# Designing an antibody against a HicA family toxin

The target is a type II toxin-antitoxin system HicA family toxin from Betaproteobacteria.

Target sequence: MSKKDKLLLRLIGPPAPKDFPWSDLLTVMGHCGFVHRCSGGSHFTFEHHSGFRFTVSRTHPGGILKAYQVRDVLEALTMVGALNGEERNG

Starting antibody Fv (heavy chain H: and light chain L:, each numbered sequentially): VH: QVQLLESGGGLVQPGGSLRLSCAASGFTDDAPSESWVRQAPGKGLEWVSGISLSFGNTYYADSVKGRFTISRDNSKNTLYLQMNSLRAEDTAVYYCARSRKRRKGGGHFDYWGQGTLVTVSS VL: QSVLTQPPSASGTPGQRVTISCSGSSSNLFMSNISWYQQLPGTAPKLLIYKTNSRPSGVPDRFSGSKSGTSASLAISGLQSEDEADYYCSAFDTDSNVQVFGGGTKLTVL

Predicted starting complex, target first:
Amino acid sequence: MSKKDKLLLRLIGPPAPKDFPWSDLLTVMGHCGFVHRCSGGSHFTFEHHSGFRFTVSRTHPGGILKAYQVRDVLEALTMVGALNGEERNG
Amino acid sequence: QVQLLESGGGLVQPGGSLRLSCAASGFTDDAPSESWVRQAPGKGLEWVSGISLSFGNTYYADSVKGRFTISRDNSKNTLYLQMNSLRAEDTAVYYCARSRKRRKGGGHFDYWGQGTLVTVSS
Amino acid sequence: QSVLTQPPSASGTPGQRVTISCSGSSSNLFMSNISWYQQLPGTAPKLLIYKTNSRPSGVPDRFSGSKSGTSASLAISGLQSEDEADYYCSAFDTDSNVQVFGGGTKLTVL
């Protein structure tokens, strides 16, 4: 299992992370087939190779994801199929 | 009602070039993704290239990187594949394929054309 | 060889249940949705299963998909003569950042 795979699993949980860094999010999203563009230094638009896209705003330089942002990212990853792996204990 | 129609296939010598077209009609999706998938005679499916229609990013299989270019003319609703430096192993039926915007769980091909044959031989 | 490995052939008799496997790795079948395609001789592929276990409209419920770890399966219950076709699995690969297909399985109905 790669370093990037372990980082994705940390984002998924359980438990949901309270301290997931923005820089790690960019790494995970690239690993999952997204590219991004940033406007105003804080508004990131992510586009998956399938054409799906969504936006997340970074709240502070060096910031960490808020709970609702983790939730939005996980919903996006589910939409594009990046979270459809088996249950860990299955 | 929806339709994908490939054209531009034919016989070409090694080192030659061809441009494939895929005309899309009847679709109402705003920003779909589209791909080229090929199938050599008697062989399986091979994904070749894709384009995202929102950012316009392009993606290529390693076997075609640097030789093939995917592009789109949005005013004509037409997908293209420019194939340069063709090799015998590029001989295949080339399909264009498209996902539905509203179907959840992207990364699949809902619509396929009937394909166009490219033959690369001396 | 194909990134996703399928048996080259499978067979069954009418009414039986047949399972076609697709083996991959953590970067594809574990991490990504799987789709399955049916290709009748001389025709374009047709989407059979998307999102690992969902059927598009018009696909009979005797076709089902599943995934466990780095393996996926297509099951066909109540096998019929018209099910004789080639079947392909497909998924996105996060290491190479491209879509990949399995090598295909030729299903023969005896």

Every structure and binding outcome here is a computed prediction, not an experimental measurement.

## 1. H:K101F

What happens when H:K101F puts an aromatic ring into CDR-H3?

Prediction: The candidate scores below the starting design, which remains the parent sequence. H:Lys101 has no stable target contact, and with phenylalanine the antibody cannot be placed reliably. No lost lysine contact explains the decline.

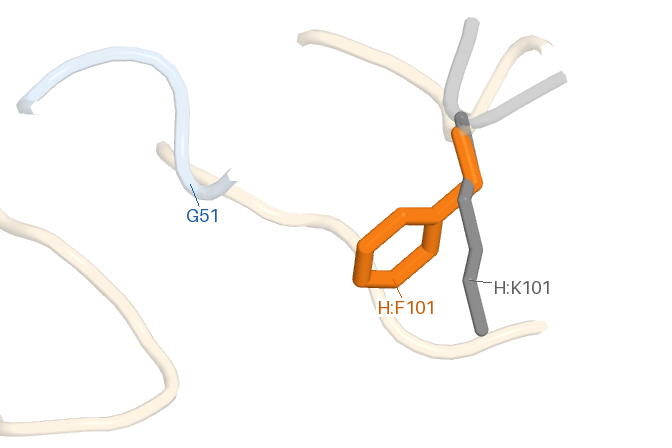
H:K101F beside target Gly51, with the old side chain gray, the new one orange and the target blue. Throughout, dashed lines are the polar contacts of just the one model drawn; the text counts only contacts that most of the models share.

## 2. H:K101F, H:G105K, L:T94S

How does H:K101F fare alongside H:G105K in the same loop and L:T94S in CDR-L3?

Prediction: The combination underperforms in silico and is dropped. In the parent sequence, H:Gly105 grazes target Met79, and L:Thr94 grazes target His31 and Cys32. The candidate's placement is uncertain, so its contacts offer no explanation.

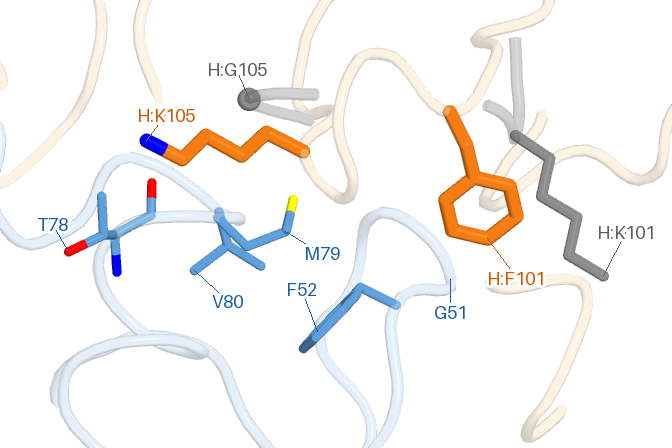
H:G105K and H:K101F, overlaid on the parent sequence's pose, near target Phe52, Met79 and Val80.

## 3. H:S52T, L:M31F, L:S32H

What follows from H:S52T in CDR-H2 with L:M31F and L:S32H in CDR-L1?

Prediction: This candidate is a better predicted binder and becomes the parent sequence. H:Thr52 keeps serine's hydrogen bond to target Glu47 and adds packing against Glu47, His49 and Gly51. Where methionine met target Leu8, L:Phe31 covers Asp5, Leu8 and Leu9, while its backbone hydrogen-bonds to those of Leu83 and Asn84. L:His32 rests on target Ala82, whereas serine only brushed Gly81.

Elsewhere, L:Phe92 gains target Cys32, and H:Ser54 loses its backbone hydrogen bond to target Glu47. A broad ring plausibly suits the target's helical leucines, but no single edit can be credited.

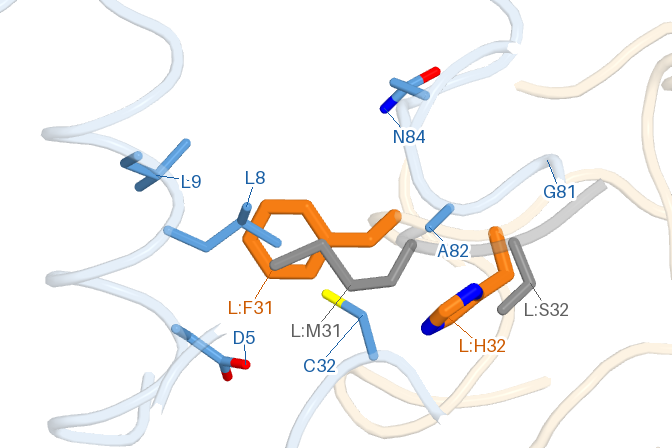
L:M31F and L:S32H with target Asp5, Leu8, Leu9, Ala82 and Asn84.

## 4. H:P32S

Does a hydroxyl in CDR-H1, introduced by H:P32S, make a difference?

Prediction: The candidate scores below the parent sequence and is set aside. Like proline, H:Ser32 lies against target Gly51, and it adds a hydrogen bond to the backbone of target Ser50. These contacts do not explain the result: an extra hydrogen bond need not improve a design.

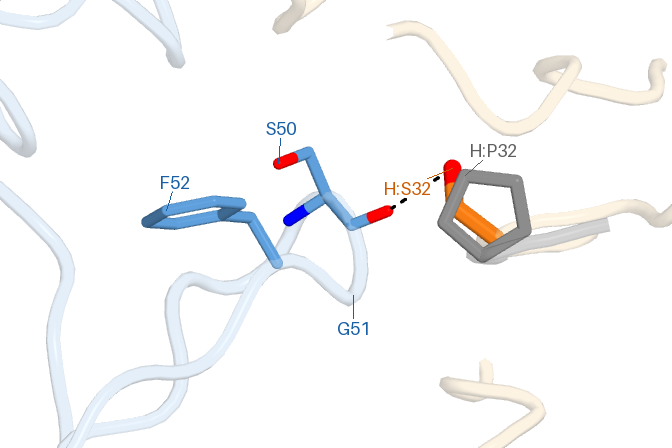
H:P32S with target Ser50, Gly51 and Phe52.

## 5. H:T52N, H:F55Q, H:G105M

What do H:T52N and H:F55Q in CDR-H2 do together with H:G105M in CDR-H3?

Prediction: They make a far poorer predicted binder, and the parent sequence stays. Beforehand, H:Thr52 hydrogen-bonds to target Glu47, H:Phe55 spans target Val35, Arg37, Thr45 and Glu47, and H:Gly105 bonds backbone to backbone with target Met79. Afterwards, no dependable complex emerges. Polar amides may cover the target's strands less well, though the methionine could also be responsible.

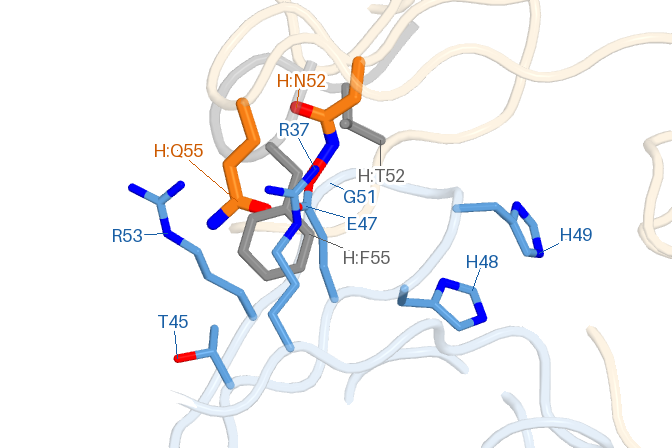
H:F55Q and H:T52N with target Arg37, Thr45, Glu47 and His49.

## 6. H:T52A, H:F55I, L:F31Q

Suppose CDR-H2 takes H:T52A and H:F55I while CDR-L1 takes L:F31Q: what then?

Prediction: The candidate scores far below the parent sequence and is discarded. Its position on the target is unresolved. Alanine cannot supply threonine's hydrogen bond to target Glu47, and the rings covering the target's strands and its Leu8 and Leu9 are gone. Any of these losses could matter.

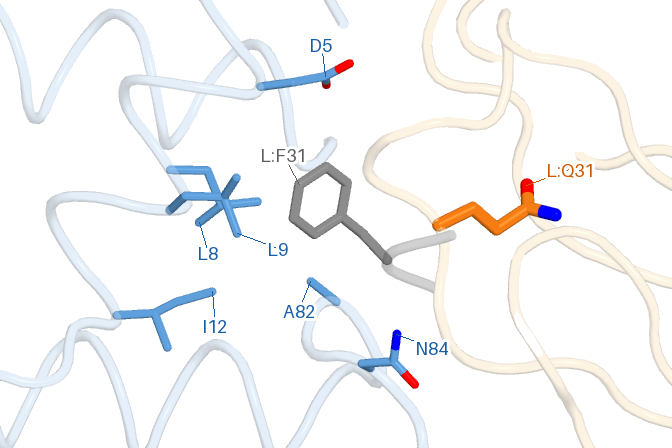
L:F31Q, overlaid on the parent sequence's pose, with target Asp5, Leu8, Leu9 and Ile12.

## 7. H:S33P, L:H32L, L:T94L

How does the target receive H:S33P in CDR-H1, L:H32L in CDR-L1 and L:T94L in CDR-L3?

Prediction: This set underperforms heavily in silico and is not kept. In the parent sequence, H:Ser33 hydrogen-bonds to the backbone of target Ser50, L:His32 meets target Ala82, and L:Thr94 meets target His31. The candidate has no trustworthy placement. Proline may distort its loop, or the leucines may fit poorly where polar residues sat.

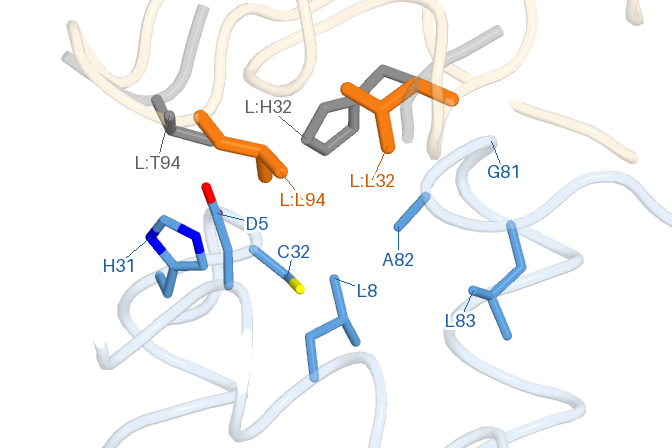
L:H32L and L:T94L with target His31, Cys32, Gly81 and Ala82.

## 8. L:N97Q

What is one extra methylene worth when L:N97Q adds it to CDR-L3?

Prediction: The candidate scores far above the parent sequence and replaces it. L:Asn97 only skims target Gly30 and Gly33, whereas L:Gln97 hydrogen-bonds to the backbone of target His31. The longer side chain probably brings the same amide within reach of a partner. The gain belongs to this edit alone, and comes despite L:Phe30 losing a backbone hydrogen bond to target Asn84.

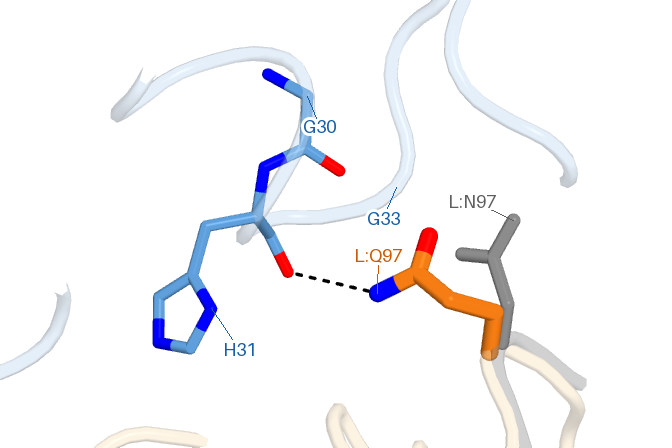
L:N97Q with target Gly30, His31 and Gly33.

## 9. H:Y59L, H:R103W, H:G105W

What comes of H:Y59L in CDR-H2 with H:R103W and H:G105W in CDR-H3?

Prediction: The result is a much poorer predicted binder, so the parent sequence stands. H:Leu59 retains tyrosine's contact with target His49. H:Trp103 grazes target Phe52 and Met79, where arginine had no lasting partner. H:Trp105 covers target Met79, Val80 and Gly81, a patch glycine only brushed. The added contact leaves the decline unexplained.

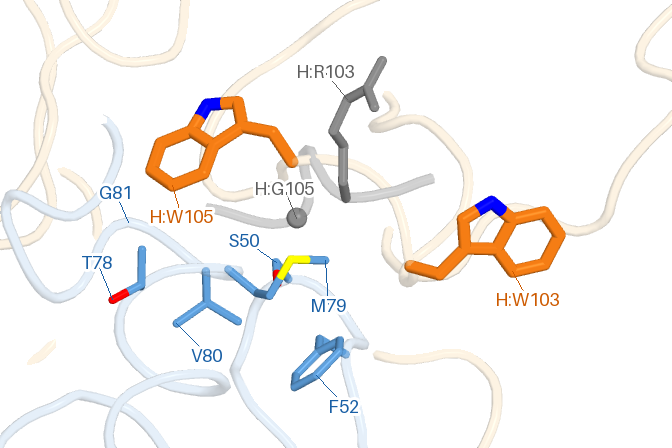
H:G105W and H:R103W with target Phe52, Met79, Val80 and Gly81.

## 10. H:F55L, L:L29E, L:F92L

Where do H:F55L in CDR-H2, L:L29E in CDR-L1 and L:F92L in CDR-L3 leave the design?

Prediction: It scores far below the parent sequence, which is retained. H:Leu55 keeps target Arg37 and Glu47 but loses Val35 and Thr45. L:Leu92 keeps target His49 but loses Cys32 and Gly33. Neither L:Leu29 nor L:Glu29 steadily touches the target. The antibody also shifts, so thinner packing and the new charge are both possible causes.

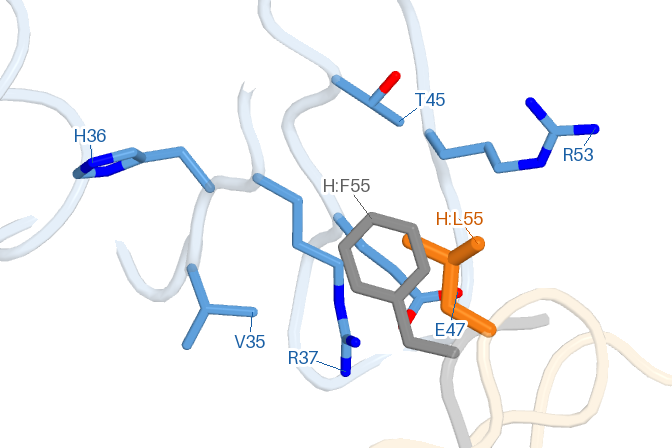
H:F55L with target Val35, Arg37, Thr45 and Glu47.

## 11. H:Y59L, L:F31V, L:F92I

How do aliphatic side chains compare with rings, given H:Y59L in CDR-H2, L:F31V in CDR-L1 and L:F92I in CDR-L3?

Prediction: The candidate underperforms by a wide margin in silico and is dropped. L:Val31 touches target Ala82 instead of Asp5, Leu8, Leu9 and Ile12. H:Leu59 and L:Ile92 still meet target His49, but the latter gives up Cys32 and Gly33. The hydrogen bonds from L:Gln97 to target His31 and H:Asn57 to target Glu47 also disappear. The smaller light-chain residues seem unable to span the same surface.

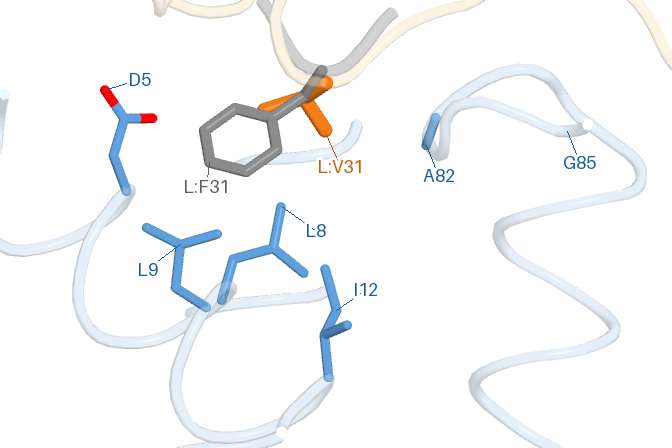
L:F31V with target Asp5, Leu8, Leu9, Ile12 and Ala82.

## 12. H:K101F

How does the CDR-H3 edit H:K101F behave in the present parent sequence?

Prediction: It again gives a poorer predicted binder and is left out. Neither lysine nor phenylalanine holds a target contact, although H:His108 now meets target His49 and Ser50. An indirect effect on loop shape or charge is possible, but the contacts do not establish one.

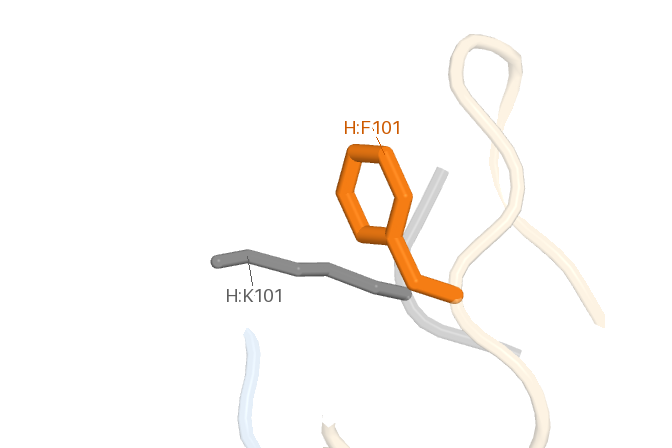
H:K101F, with no target residue near enough to draw.

## 13. H:F55W, L:F31L, L:T94S

What should we expect from H:F55W in CDR-H2, L:F31L in CDR-L1 and L:T94S in CDR-L3?

Prediction: The candidate scores far below the parent sequence and goes no further. H:Trp55 adds target His36 and Arg53 to phenylalanine's footprint but loses the backbone hydrogen bond to Arg37. L:Leu31 keeps target Leu8 and gains a backbone bond with Leu83, yet loses Asp5, Leu9 and Ile12. L:Ser94 preserves contact with target His31. Reduced helix coverage is a plausible cause, as with L:Val31.

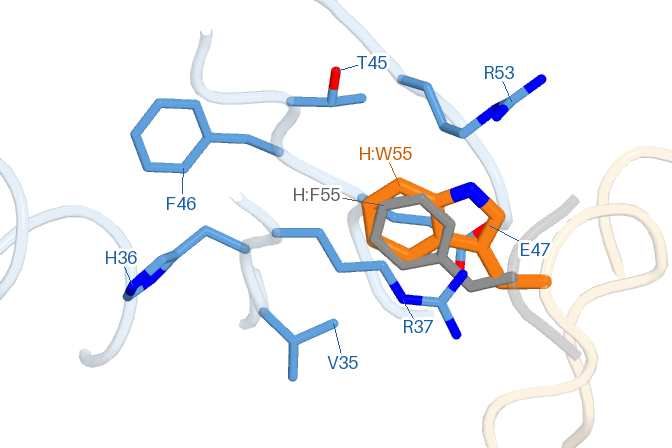
H:F55W with target Val35, His36, Arg37, Glu47 and Arg53.

## 14. H:P32G, H:F55L, L:N33S

What happens with smaller residues from H:P32G in CDR-H1, H:F55L in CDR-H2 and L:N33S in CDR-L1?

Prediction: The candidate outperforms the parent sequence in silico, and all three edits carry forward. H:Gly32 only skims target Ser50 and Gly51, where proline pressed against Gly51. H:Leu55 still lies on target Arg37 and Glu47, but loses Val35, Thr45 and the backbone bond to Arg37. L:Ser33 preserves asparagine's packing and backbone bond with target Gly81.

Elsewhere, L:His32 gains target Cys32, while losses include the H:Ser33 hydrogen bond to target Ser50. The contacts do not readily explain the improvement, but H:Leu55, also present in candidate 10, is evidently tolerated here.

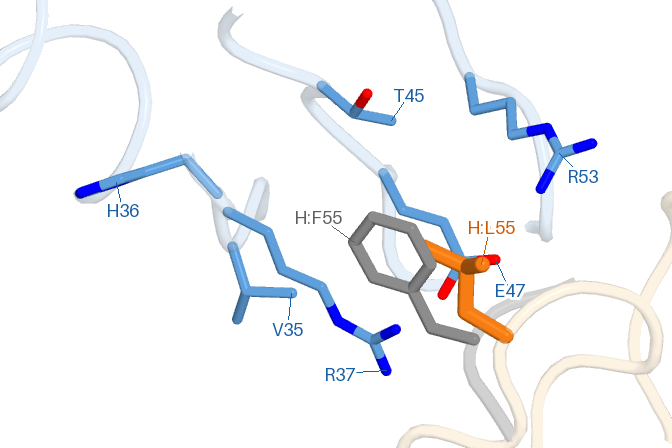
H:F55L with target Val35, Arg37, Thr45, Glu47 and Arg53.

## 15. H:S54K, H:G105K, L:T94S

What is the effect of H:S54K in CDR-H2, H:G105K in CDR-H3 and L:T94S in CDR-L3?

Prediction: This is a poorer predicted binder, and the parent sequence is unchanged. H:Lys54 trades serine's hydrogen bond to target Arg53 for packing, which may bring like charges uncomfortably close. H:Lys105 merely brushes target Met79, losing glycine's backbone bond. L:Ser94 still meets target His31.

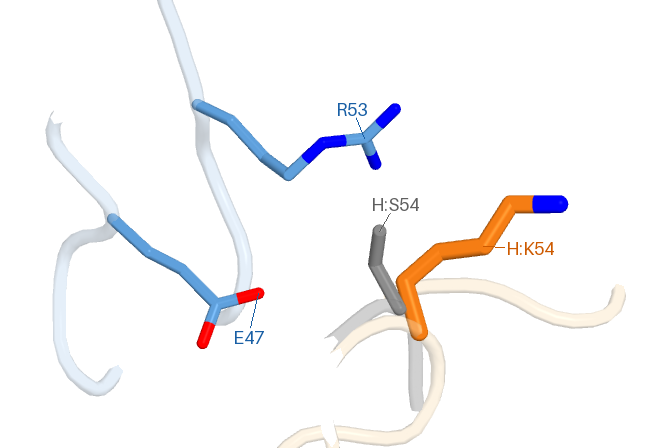
H:S54K with target Glu47 and Arg53.

## 16. H:T52G, H:S54G, L:F92M

How do H:T52G and H:S54G in CDR-H2 combine with L:F92M in CDR-L3?

Prediction: Together they score far below the parent sequence and are rejected. The glycines remove side-chain hydrogen bonds to target Glu47 and Arg53. H:Gly52 hardly reaches Glu47, although the H:Gly54 backbone bonds to it. L:Met92 keeps target Gly33 and His49 but loses Cys32. Missing hydroxyls, reduced packing and a looser loop could all contribute.

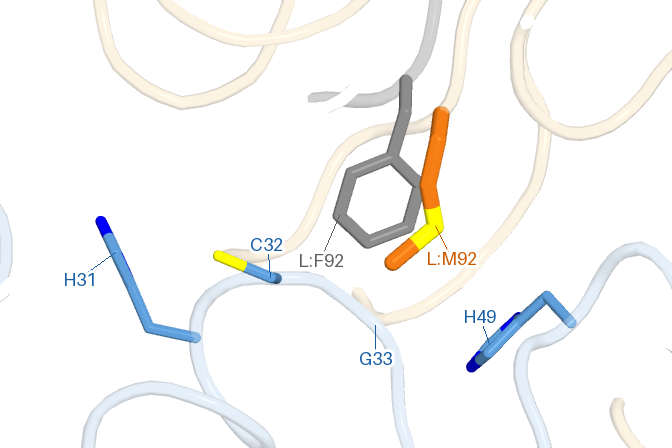
L:F92M with target His31, Cys32, Gly33 and His49.

## 17. H:R102I, L:F31G, L:S33T

What results from H:R102I in CDR-H3 with L:F31G and L:S33T in CDR-L1?

Prediction: The candidate underperforms severely in silico and is not adopted. No reliable placement is found. In the parent sequence, H:Arg102 has no stable partner, L:Ser33 bonds to target Gly81, and L:Phe31 covers target Asp5, Leu8 and Leu9. Removing that ring is a likely contributor, though it is not tested alone.

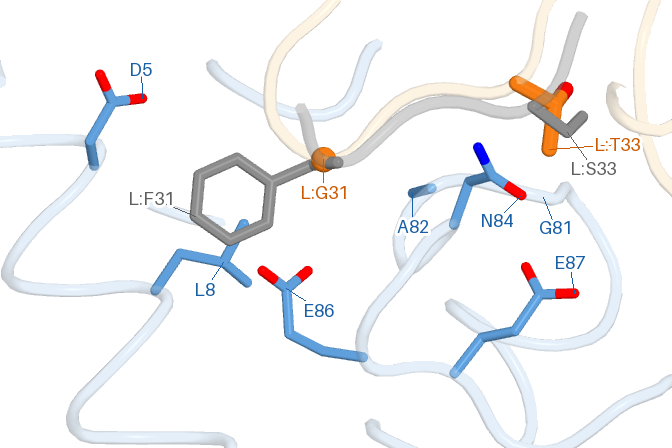
L:F31G and L:S33T with target Asp5, Leu8, Gly81 and Ala82.

## What this target wants from a binder

The best design is candidate 14, a far better predicted binder than the start, with a confidently modelled interface. It carries H:P32G, H:S52T, H:F55L, L:M31F, L:S32H, L:N33S and L:N97Q.

Final sequence: VH: QVQLLESGGGLVQPGGSLRLSCAASGFTDDAGSESWVRQAPGKGLEWVSGITLSLGNTYYADSVKGRFTISRDNSKNTLYLQMNSLRAEDTAVYYCARSRKRRKGGGHFDYWGQGTLVTVSS VL: QSVLTQPPSASGTPGQRVTISCSGSSSNLFFHSISWYQQLPGTAPKLLIYKTNSRPSGVPDRFSGSKSGTSASLAISGLQSEDEADYYCSAFDTDSQVQVFGGGTKLTVL

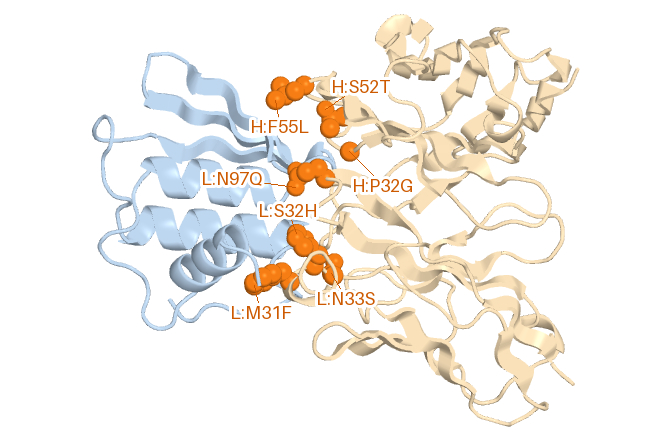
The final complex, with the target pale blue, the antibody pale orange and side chains that differ from the start as orange spheres.

On the light chain, the predictions most clearly favor L:Gln97, an amide long enough to reach the backbone of target His31. They also favor aromatic rings: L:Phe31 against target Asp5, Leu8 and Leu9, and L:Phe92 against target Cys32, Gly33 and His49. The evidence for those rings comes from combined edits, as does that for L:His32 and L:Ser33 beside target Ala82 and Gly81.

On the heavy chain, they favor small hydroxyl side chains, with H:Thr52 bonding to target Glu47 and H:Ser54 to target Arg53. H:Asn57 also bonds to Glu47, and H:Tyr59 rests on target His49. A hydrophobic H:Leu55 or H:Phe55 covers target Arg37 and Glu47, while H:Lys104 and the backbone of H:Gly105 engage target Met79.

The predictions disfavor H:K101F and H:P32S individually. They also disfavor combinations that shrink L:Phe31 or L:Phe92, strip the CDR-H2 hydroxyls or enlarge H:Gly105. Added bulk or contact alone is an unreliable guide to better predicted binding.